A phenylalanine projecting from a helix, next to a β-strand that is open for pairing, is the most distinctive residue of this site. It belongs to the target, a class I SAM-dependent methyltransferase from Mycobacterium, possibly represented here by a single domain. The binder is a 78-residue miniprotein. All structures and binding outcomes that follow are computed, and none has been measured.

Target sequence: MTAPFDRAATLTKNLKLEKQGLEIGPLHKPIVPKKGTGVLYADHLPTDKLRDKYRNSERVSNDHIQDVDIVVGPSGLRDAVGSRRFHYVVASHVIEHVPNPLGWFNEIHGFMEPGGILSLAIPDKRY

Starting binder sequence: MEYILKIQPGKNNRAEIILRDPSGEVKSAEFTVIIFLDEKGEYVMELRKANGHSATVRISDVDVMQKLMERLQELLSN

This is the structural model for those sequences.
Amino acid sequence: MTAPFDRAATLTKNLKLEKQGLEIGPLHKPIVPKKGTGVLYADHLPTDKLRDKYRNSERVSNDHIQDVDIVVGPSGLRDAVGSRRFHYVVASHVIEHVPNPLGWFNEIHGFMEPGGILSLAIPDKRY
Amino acid sequence: MEYILKIQPGKNNRAEIILRDPSGEVKSAEFTVIIFLDEKGEYVMELRKANGHSATVRISDVDVMQKLMERLQELLSN
């Protein structure tokens, strides 16, 4: 049996991980690993530009930056995902950077499968 | 410190907010989420617990993320 509170386990609980899902902004520490799952990774920059951006970072291992499957351009997340539908959407420390978080929720709702789960980690800005 | 928010849009818009406070205590609350456009075409989010407590976040709020976090904290407390 595992510990009573496990961040990753809480975020992934009840997700159908083998099905197609989306993780937004995994960078070098994805919540949902590629192995054994159907996850796709989204970011506003393609892989090479992400690695370029973090080239001098001591915190972000460049070799661990995940390949980006979906690049989100100026037309937004709905356009970037296209006709794809997802059984889960995971995002850690992303929503606090979204200009219109209510619109963002609405976009995600539009491309989720029925019964799908949106799972978010949101930092407490007081810390 | 962080909150975990889980939303199931296709299941009566059921949602859960989870917080582990600094003492290690885990708090949670379940509610429903409805997002709609008001008469001016602006986004409104309503959060409602089974006990009748409810909260609203509007895109027109000065700091939408701060307002959202305040409403989620209210749901954990009420």

In the starting model, the binder's first strand pairs with the target's, with backbone hydrogen bonds from Tyr3, Leu5 and Ile7 to target Ile122, Leu120 and Leu118, respectively. Binder Leu5, Ile7, Ile35 and Met45 surround the phenylalanine, Phe105, while the binder's helix approaches target Ile95 and Pro101. Each design is made from the running best and compared with it. Substitutions always refer to the binder.

Following I4L and D63E, the target is predicted to be bound about as well as by the starting design, which remains the running best. Leu4, in the first strand, keeps the isoleucine's contacts with target Phe5, Thr10 and Leu11 and also reaches Arg7 and Ala121. Loop position 63 makes no steady contact with either acid. Both substitutions conserve the chemistry, and the extra packing brings no evident gain.

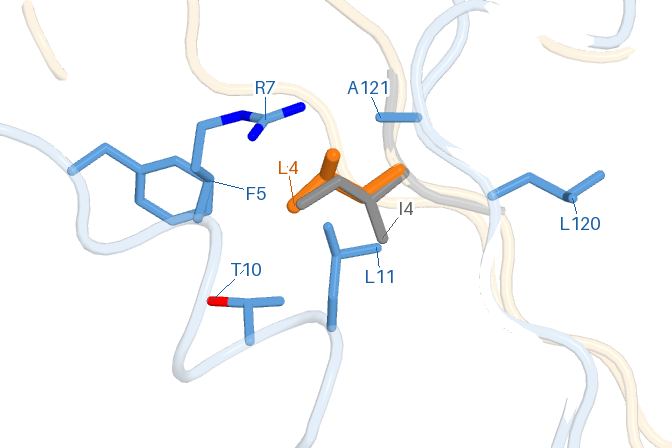
I4L near target Phe5, Arg7, Thr10, Leu11 and Ala121, with the old side chain in gray, the new one in orange and target residues in blue. The close-ups each come from a single predicted structure, whose polar contacts are dashed; only those that persist from model to model count as bonds in the text.

The pair Y3F and L5M is predicted to reduce affinity and is set aside. Phe3 preserves the tyrosine's backbone bond to target Ile122 and its packing against Asp124. Met5 also stays paired, but loses the leucine's side-chain contacts with target Phe105, Leu120 and Ile122. The flexible methionine is the likelier cause, although the missing tyrosine hydroxyl may contribute.

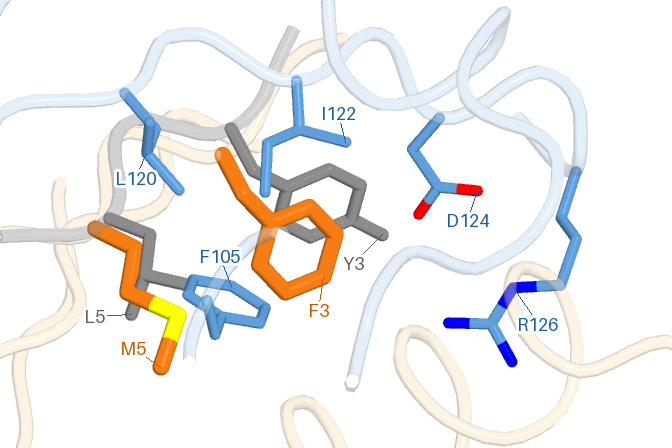
Y3F and L5M beside target Phe105, Leu120, Ile122, Asp124 and Arg126.

Per the model, Y3E probably lowers affinity sharply, and it is discarded. The complex can no longer be placed with confidence, so the glutamate's contacts are unknown. Tyr3 rests against target Asp124, and a carboxylate there would plausibly remove the ring's packing while bringing like charges together.

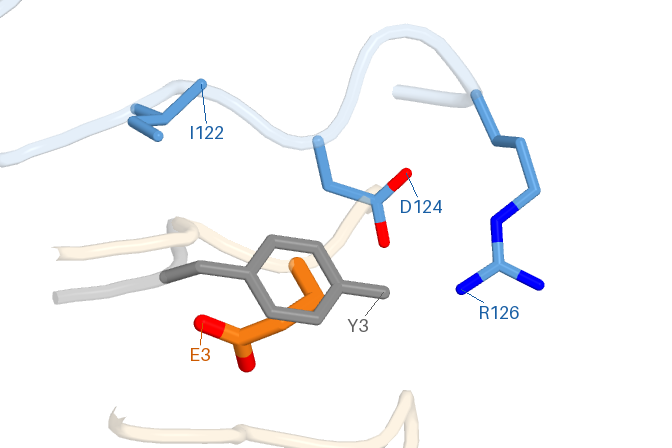
Y3E laid onto the earlier design's pose, near target Ile122, Asp124 and Arg126.

Prediction places I59E above the running best, and it is carried forward. Ile59, in a binder loop, only packs against target Asn100, whereas Glu59 both packs and forms a hydrogen bond. Binder Val57 also comes into contact with target Leu102. A carboxylate is a natural partner for an asparagine amide, which may explain the gain.

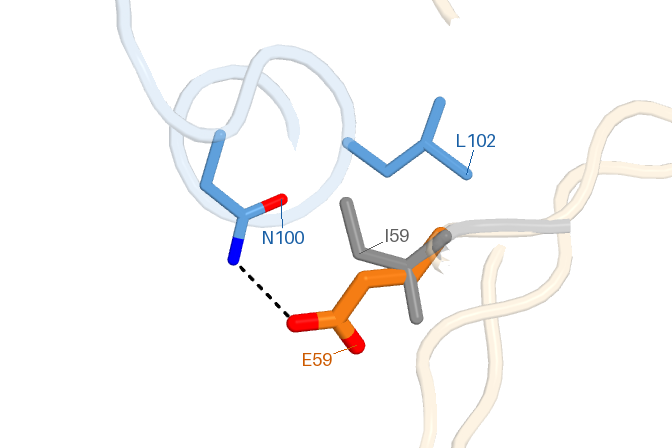
I59E with target Asn100 and Leu102.

Following E59K and L72I, the target is expected to be bound far less well, so Glu59 and Leu72 stay. Lys59 still touches target Asn100 but forms no hydrogen bond, and binder Val57 leaves target Leu102. Position 72, in the helix, has no steady contact before or after. The charge reversal is the visible suspect, but a β-branched isoleucine could also unsettle the helix.

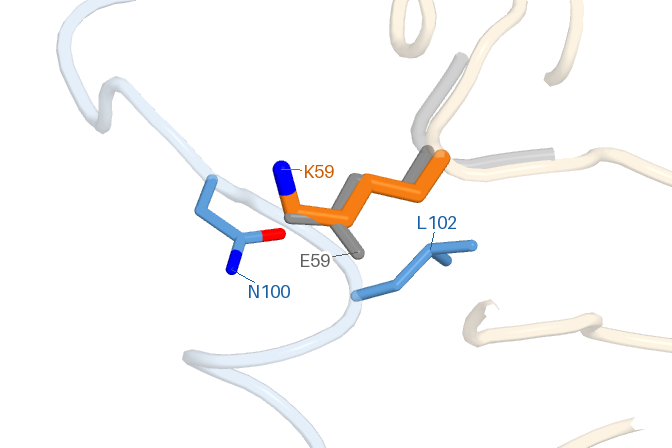
E59K with target Asn100 and Leu102.

E2D with I18V is neutral in predicted affinity and is not retained. In the first strand, Asp2 keeps the glutamate's salt bridge to target Arg7 and its hydrogen bond to His93, so either acid seems able to serve. Ile18, in the second strand, only grazes target Phe5 and Thr10, and the smaller valine gives up little by losing that touch.

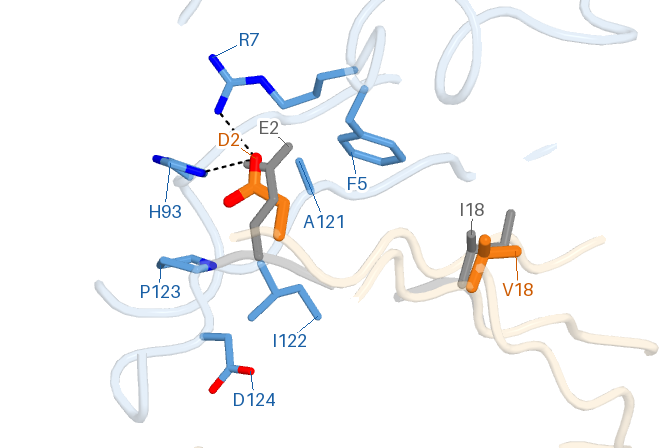
E2D and I18V, with target residues including Phe5, Arg7 and His93.

According to the model, L5I probably weakens binding, and the leucine is kept. Ile5 retains the backbone bond to target Leu120 and still touches Ile122, but no longer packs against Phe105 or Leu120. Binder Leu68 also loses target Phe105. Since the two side chains are isomers, the result points to shape: branching next to the backbone appears to fill this space less well.

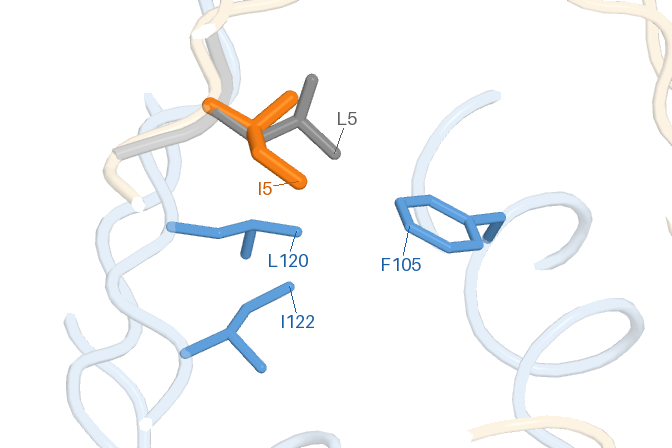
L5I among target Phe105, Leu120 and Ile122.

L5S falls far below the running best in the prediction and is dropped. No reliable arrangement of the complex emerges. A small, polar serine would presumably leave a gap among target Phe105, Leu120 and Ile122, which offer its hydroxyl little in return.

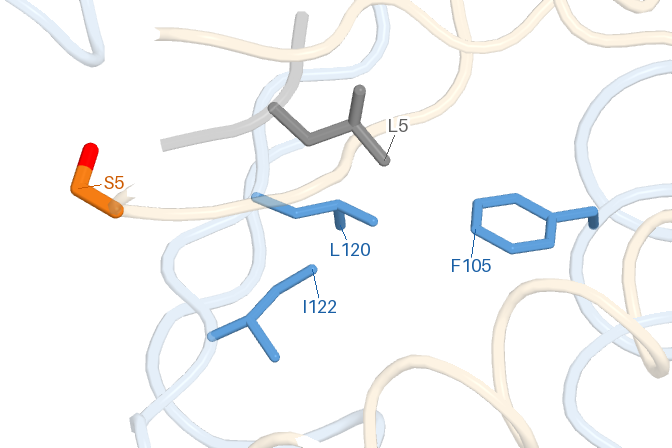
L5S laid onto the earlier design's pose, among target Phe105, Leu120 and Ile122.

With I4M and L5F, binding is predicted to be much weaker, and neither is adopted. Met4 keeps the isoleucine's contacts and adds target Ala121. Phe5 of the binder touches target Leu120 and Ile122 but misses Phe105, and binder Tyr3 and Leu68 lose their packing on target Asp124 and Phe105, respectively. The ring may be too bulky to sit as leucine does, though its effect is not separated from that of Met4.

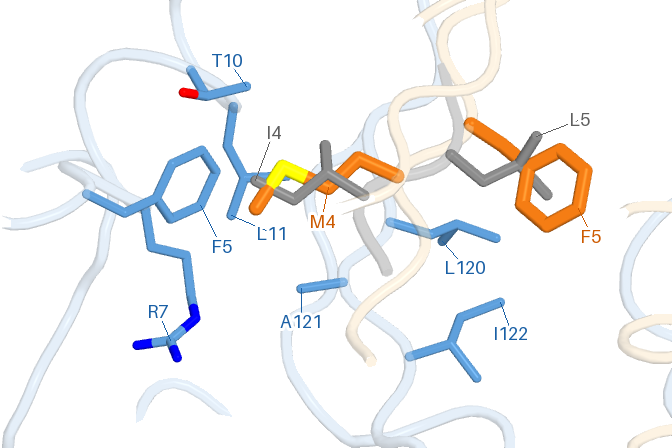
I4M and L5F with target residues including Phe5, Thr10, Leu11, Leu120 and Ile122.

The computed effect of L5H with R20K is a large loss of affinity, leaving the running best unchanged. The model finds no convincing pose. Histidine would put a polar ring into leucine's hydrophobic surroundings, whereas lysine preserves the charge of Arg20, a second-strand residue lying against target Phe5. The earlier results at position 5 make the histidine the more probable cause.

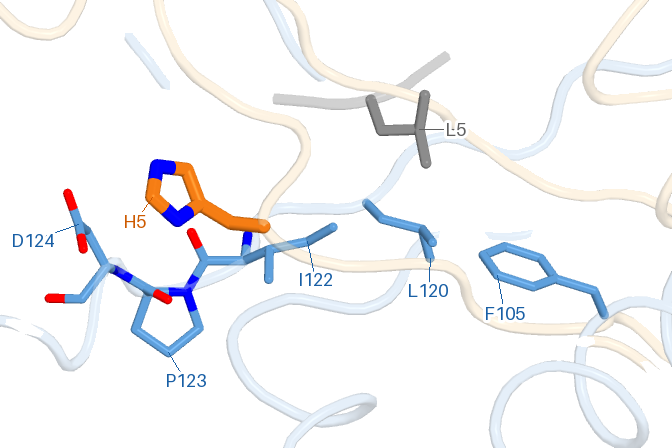
L5H laid onto the earlier design's pose, near target Phe105, Leu120 and Ile122.

Per the model, M1Y and M65W together probably lower affinity, and both are set aside. Terminal Tyr1 keeps the backbone bond to target Asp124 and adds packing against Asp124 and Tyr127. In the helix, Trp65 keeps target Ile95 and gains Glu96 and Ile122, but gives up the methionine's contact with Pro101. The rigid indole may fit poorly, although the contacts do not single out either substitution.

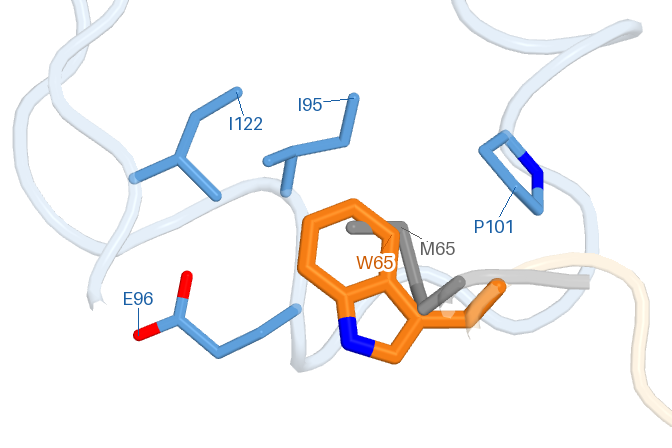
M65W with target Ile95, Glu96, Pro101 and Ile122.

The calculation puts P9Y far above the running best, and it is carried forward. At the end of the first strand, Pro9 packs against target His109 and Met112. Tyr9 keeps these contacts, reaches Leu118 and forms backbone hydrogen bonds with Gly115 and Gly116. Proline has no amide hydrogen and constrains the backbone, so replacing it probably lets the strand pairing extend, while the aromatic ring adds packing.

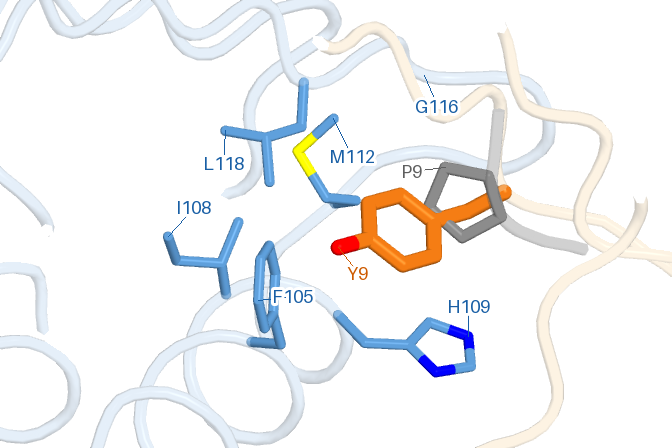
P9Y with target residues including His109, Met112, Gly116 and Leu118.

Following M69V and Q73N, the target is expected to be bound about as well as before, and the running best stands. Both substitutions shorten helix side chains. Met69 packs against target Ile122 and Gln73 against Arg126, whereas Val69 and Asn73 merely brush that region. These contacts appear to contribute little.

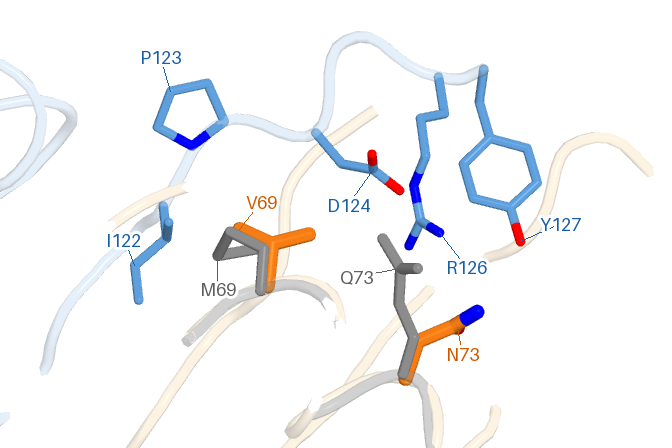
M69V and Q73N near target Ile122, Pro123, Asp124, Arg126 and Tyr127.

I7S with L68M is predicted to be strongly affinity-reducing and is not kept. Ser7 stays paired with target Leu118, still touches Phe105 and gains a hydrogen bond to His109, but loses the isoleucine's packing on Leu118. In the helix, Met68 loses the leucine's contact with target Phe105. Binder Leu5 and Tyr9 also lose packing, suggesting a looser hydrophobic cluster for which the new hydrogen bond does not compensate.

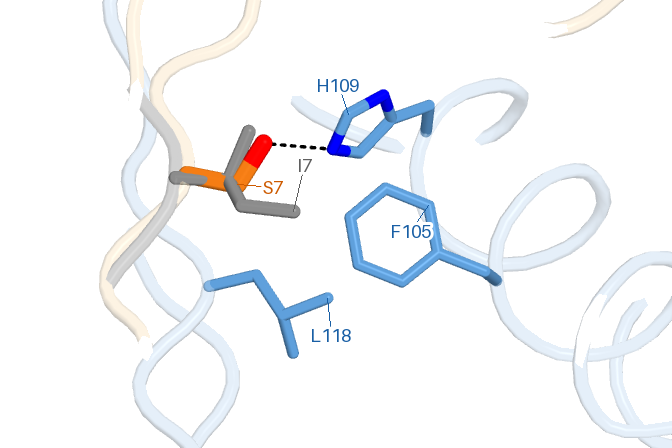
I7S with target Phe105, His109 and Leu118.

In the model, L68I probably leaves affinity much as it is, so Leu68 remains. Ile68 trades target Phe105 for Leu102, and binder Met65 gains target Ile122. Contact between position 68 and Phe105 therefore seems dispensable, which shifts suspicion in the preceding design toward Ser7 without proving the case.

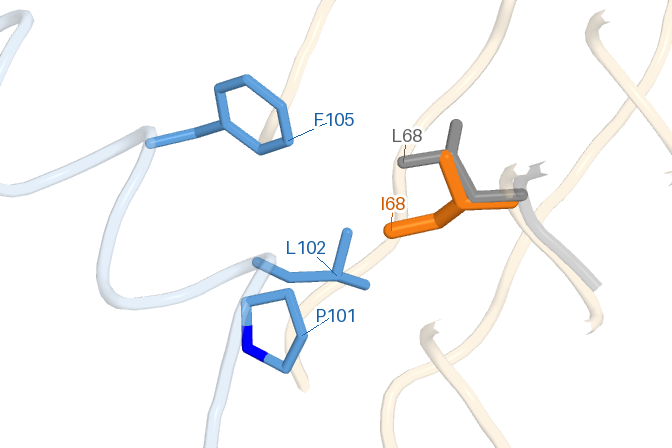
L68I with target Pro101, Leu102 and Phe105.

E16L with A29G is predicted to rank above the running best, and both are carried forward. These positions, in the second and third strands, make no steady contact with the target before or after. Elsewhere, binder Pro22 and Ile35 gain packing on target Asp124 and Asn106, while Tyr43 loses its hydrogen bond to Asn106 and Val26 leaves Phe5. The contacts do not explain the gain, which may arise within the binder's own sheet and cannot be assigned to one substitution.

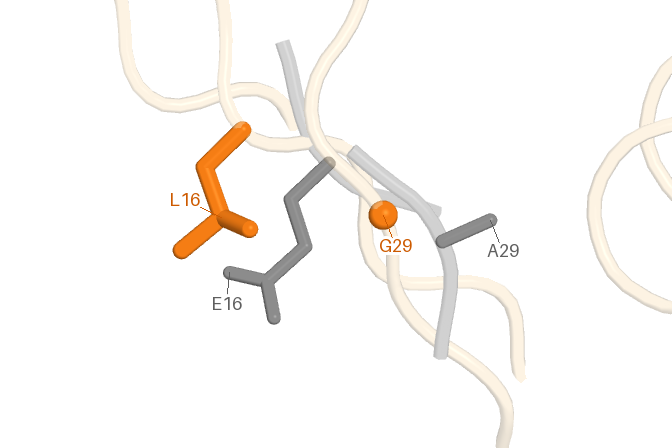
E16L and A29G, with the old binder laid onto the new pose and no target residue close enough to be drawn.

After R20I, predicted binding is about the same, and the arginine is kept. Arg20 lies against target Phe5, whereas Ile20 only skims Thr10. Neither the positive charge nor this contact appears essential, consistent with histidine being the main liability when L5H and R20K are combined.

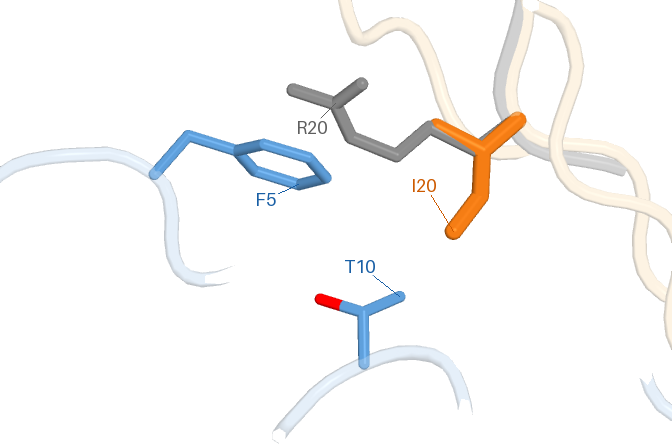
R20I near target Phe5 and Thr10.

The combination of I7F and V64D is computed to reduce affinity greatly and is discarded. Phe7 keeps the backbone bond to target Leu118 but loses side-chain packing on both Leu118 and Phe105. In the helix, Val64 sits against target Pro101 and Leu102, whereas Asp64 makes only glancing contacts, including one with the like-charged Glu96. An oversized ring, a charge at a nonpolar surface, or both could be responsible.

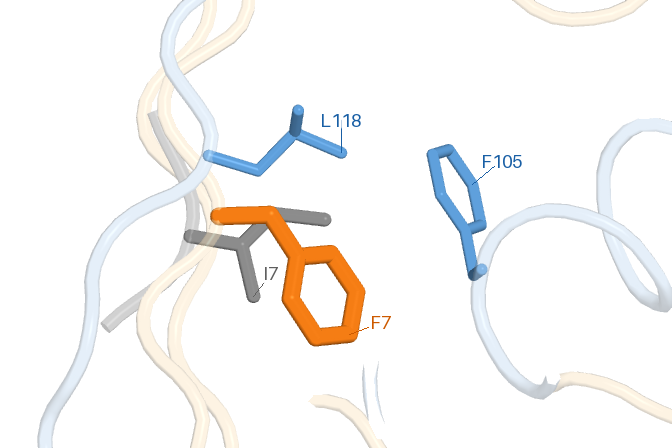
I7F with target Phe105 and Leu118.

Per the model, Y43L probably has little effect on affinity, and it is not adopted. Tyr43, in the fourth strand, covers target Leu102, Gly103 and Asn106, while Leu43 touches only Leu102. Binder Leu5, Val57 and Glu59 also lose packing on target Phe105, Leu102 and Asn100, respectively. The contacts do not explain this tolerance, which cautions against reading too much into any one of them.

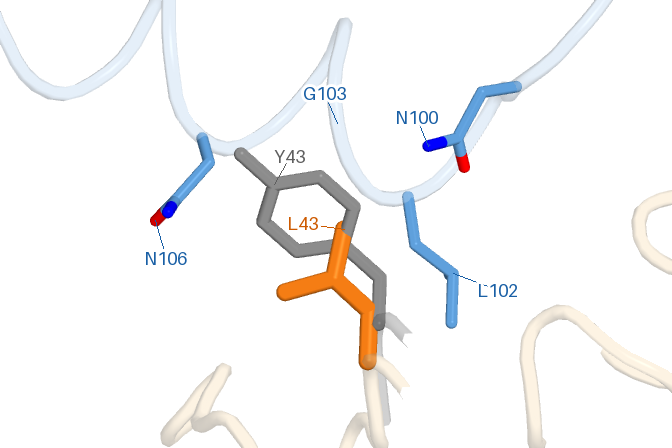
Y43L with target Asn100, Leu102, Gly103 and Asn106.

The best design overall carries P9Y, E16L, A29G and I59E. It is predicted to bind far better than the starting design, and its interface is modelled with confidence.

Final binder sequence: MEYILKIQYGKNNRALIILRDPSGEVKSGEFTVIIFLDEKGEYVMELRKANGHSATVRESDVDVMQKLMERLQELLSN

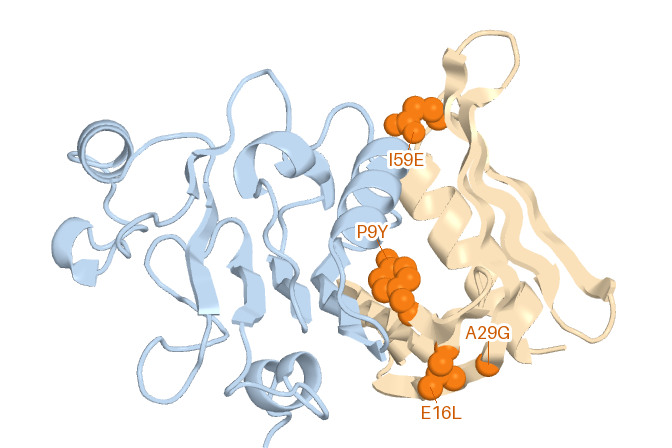
The whole final complex, with the target in pale blue, the binder in pale orange and side chains that differ from the start as orange spheres.

The predictions favor a binder whose first strand pairs with the target from Asp124 to Gly115 and sets well-fitted aliphatic side chains against Phe105, Leu118 and Ile122. Leucine is preferred at binder position 5, where every design with a replacement fares worse. Isoleucine is the supported choice at position 7, although its alternatives appear only alongside other substitutions. At the ends of the strand, the predictions favor keeping Tyr3 beside target Asp124 and placing tyrosine at position 9, where it packs against His109 and Met112 and its backbone bonds to the two glycines.

Beyond this strand, the model prefers glutamate at binder position 59, facing target Asn100, and accepts either acid at position 2, facing Arg7 and His93. Val64 and Met65 are best left as nonpolar partners for target Pro101, and Leu16 and Gly29 are favored as a pair, for reasons that remain unclear. Positions 4, 18, 20, 43, 63, 68, 69 and 73 each tolerate at least one substitution. The predictions argue against an acid at position 3, polar or differently shaped side chains at position 5, and proline at position 9. Less certainly, they also disfavor serine or phenylalanine at 7, lysine at 59, aspartate at 64 and tryptophan at 65.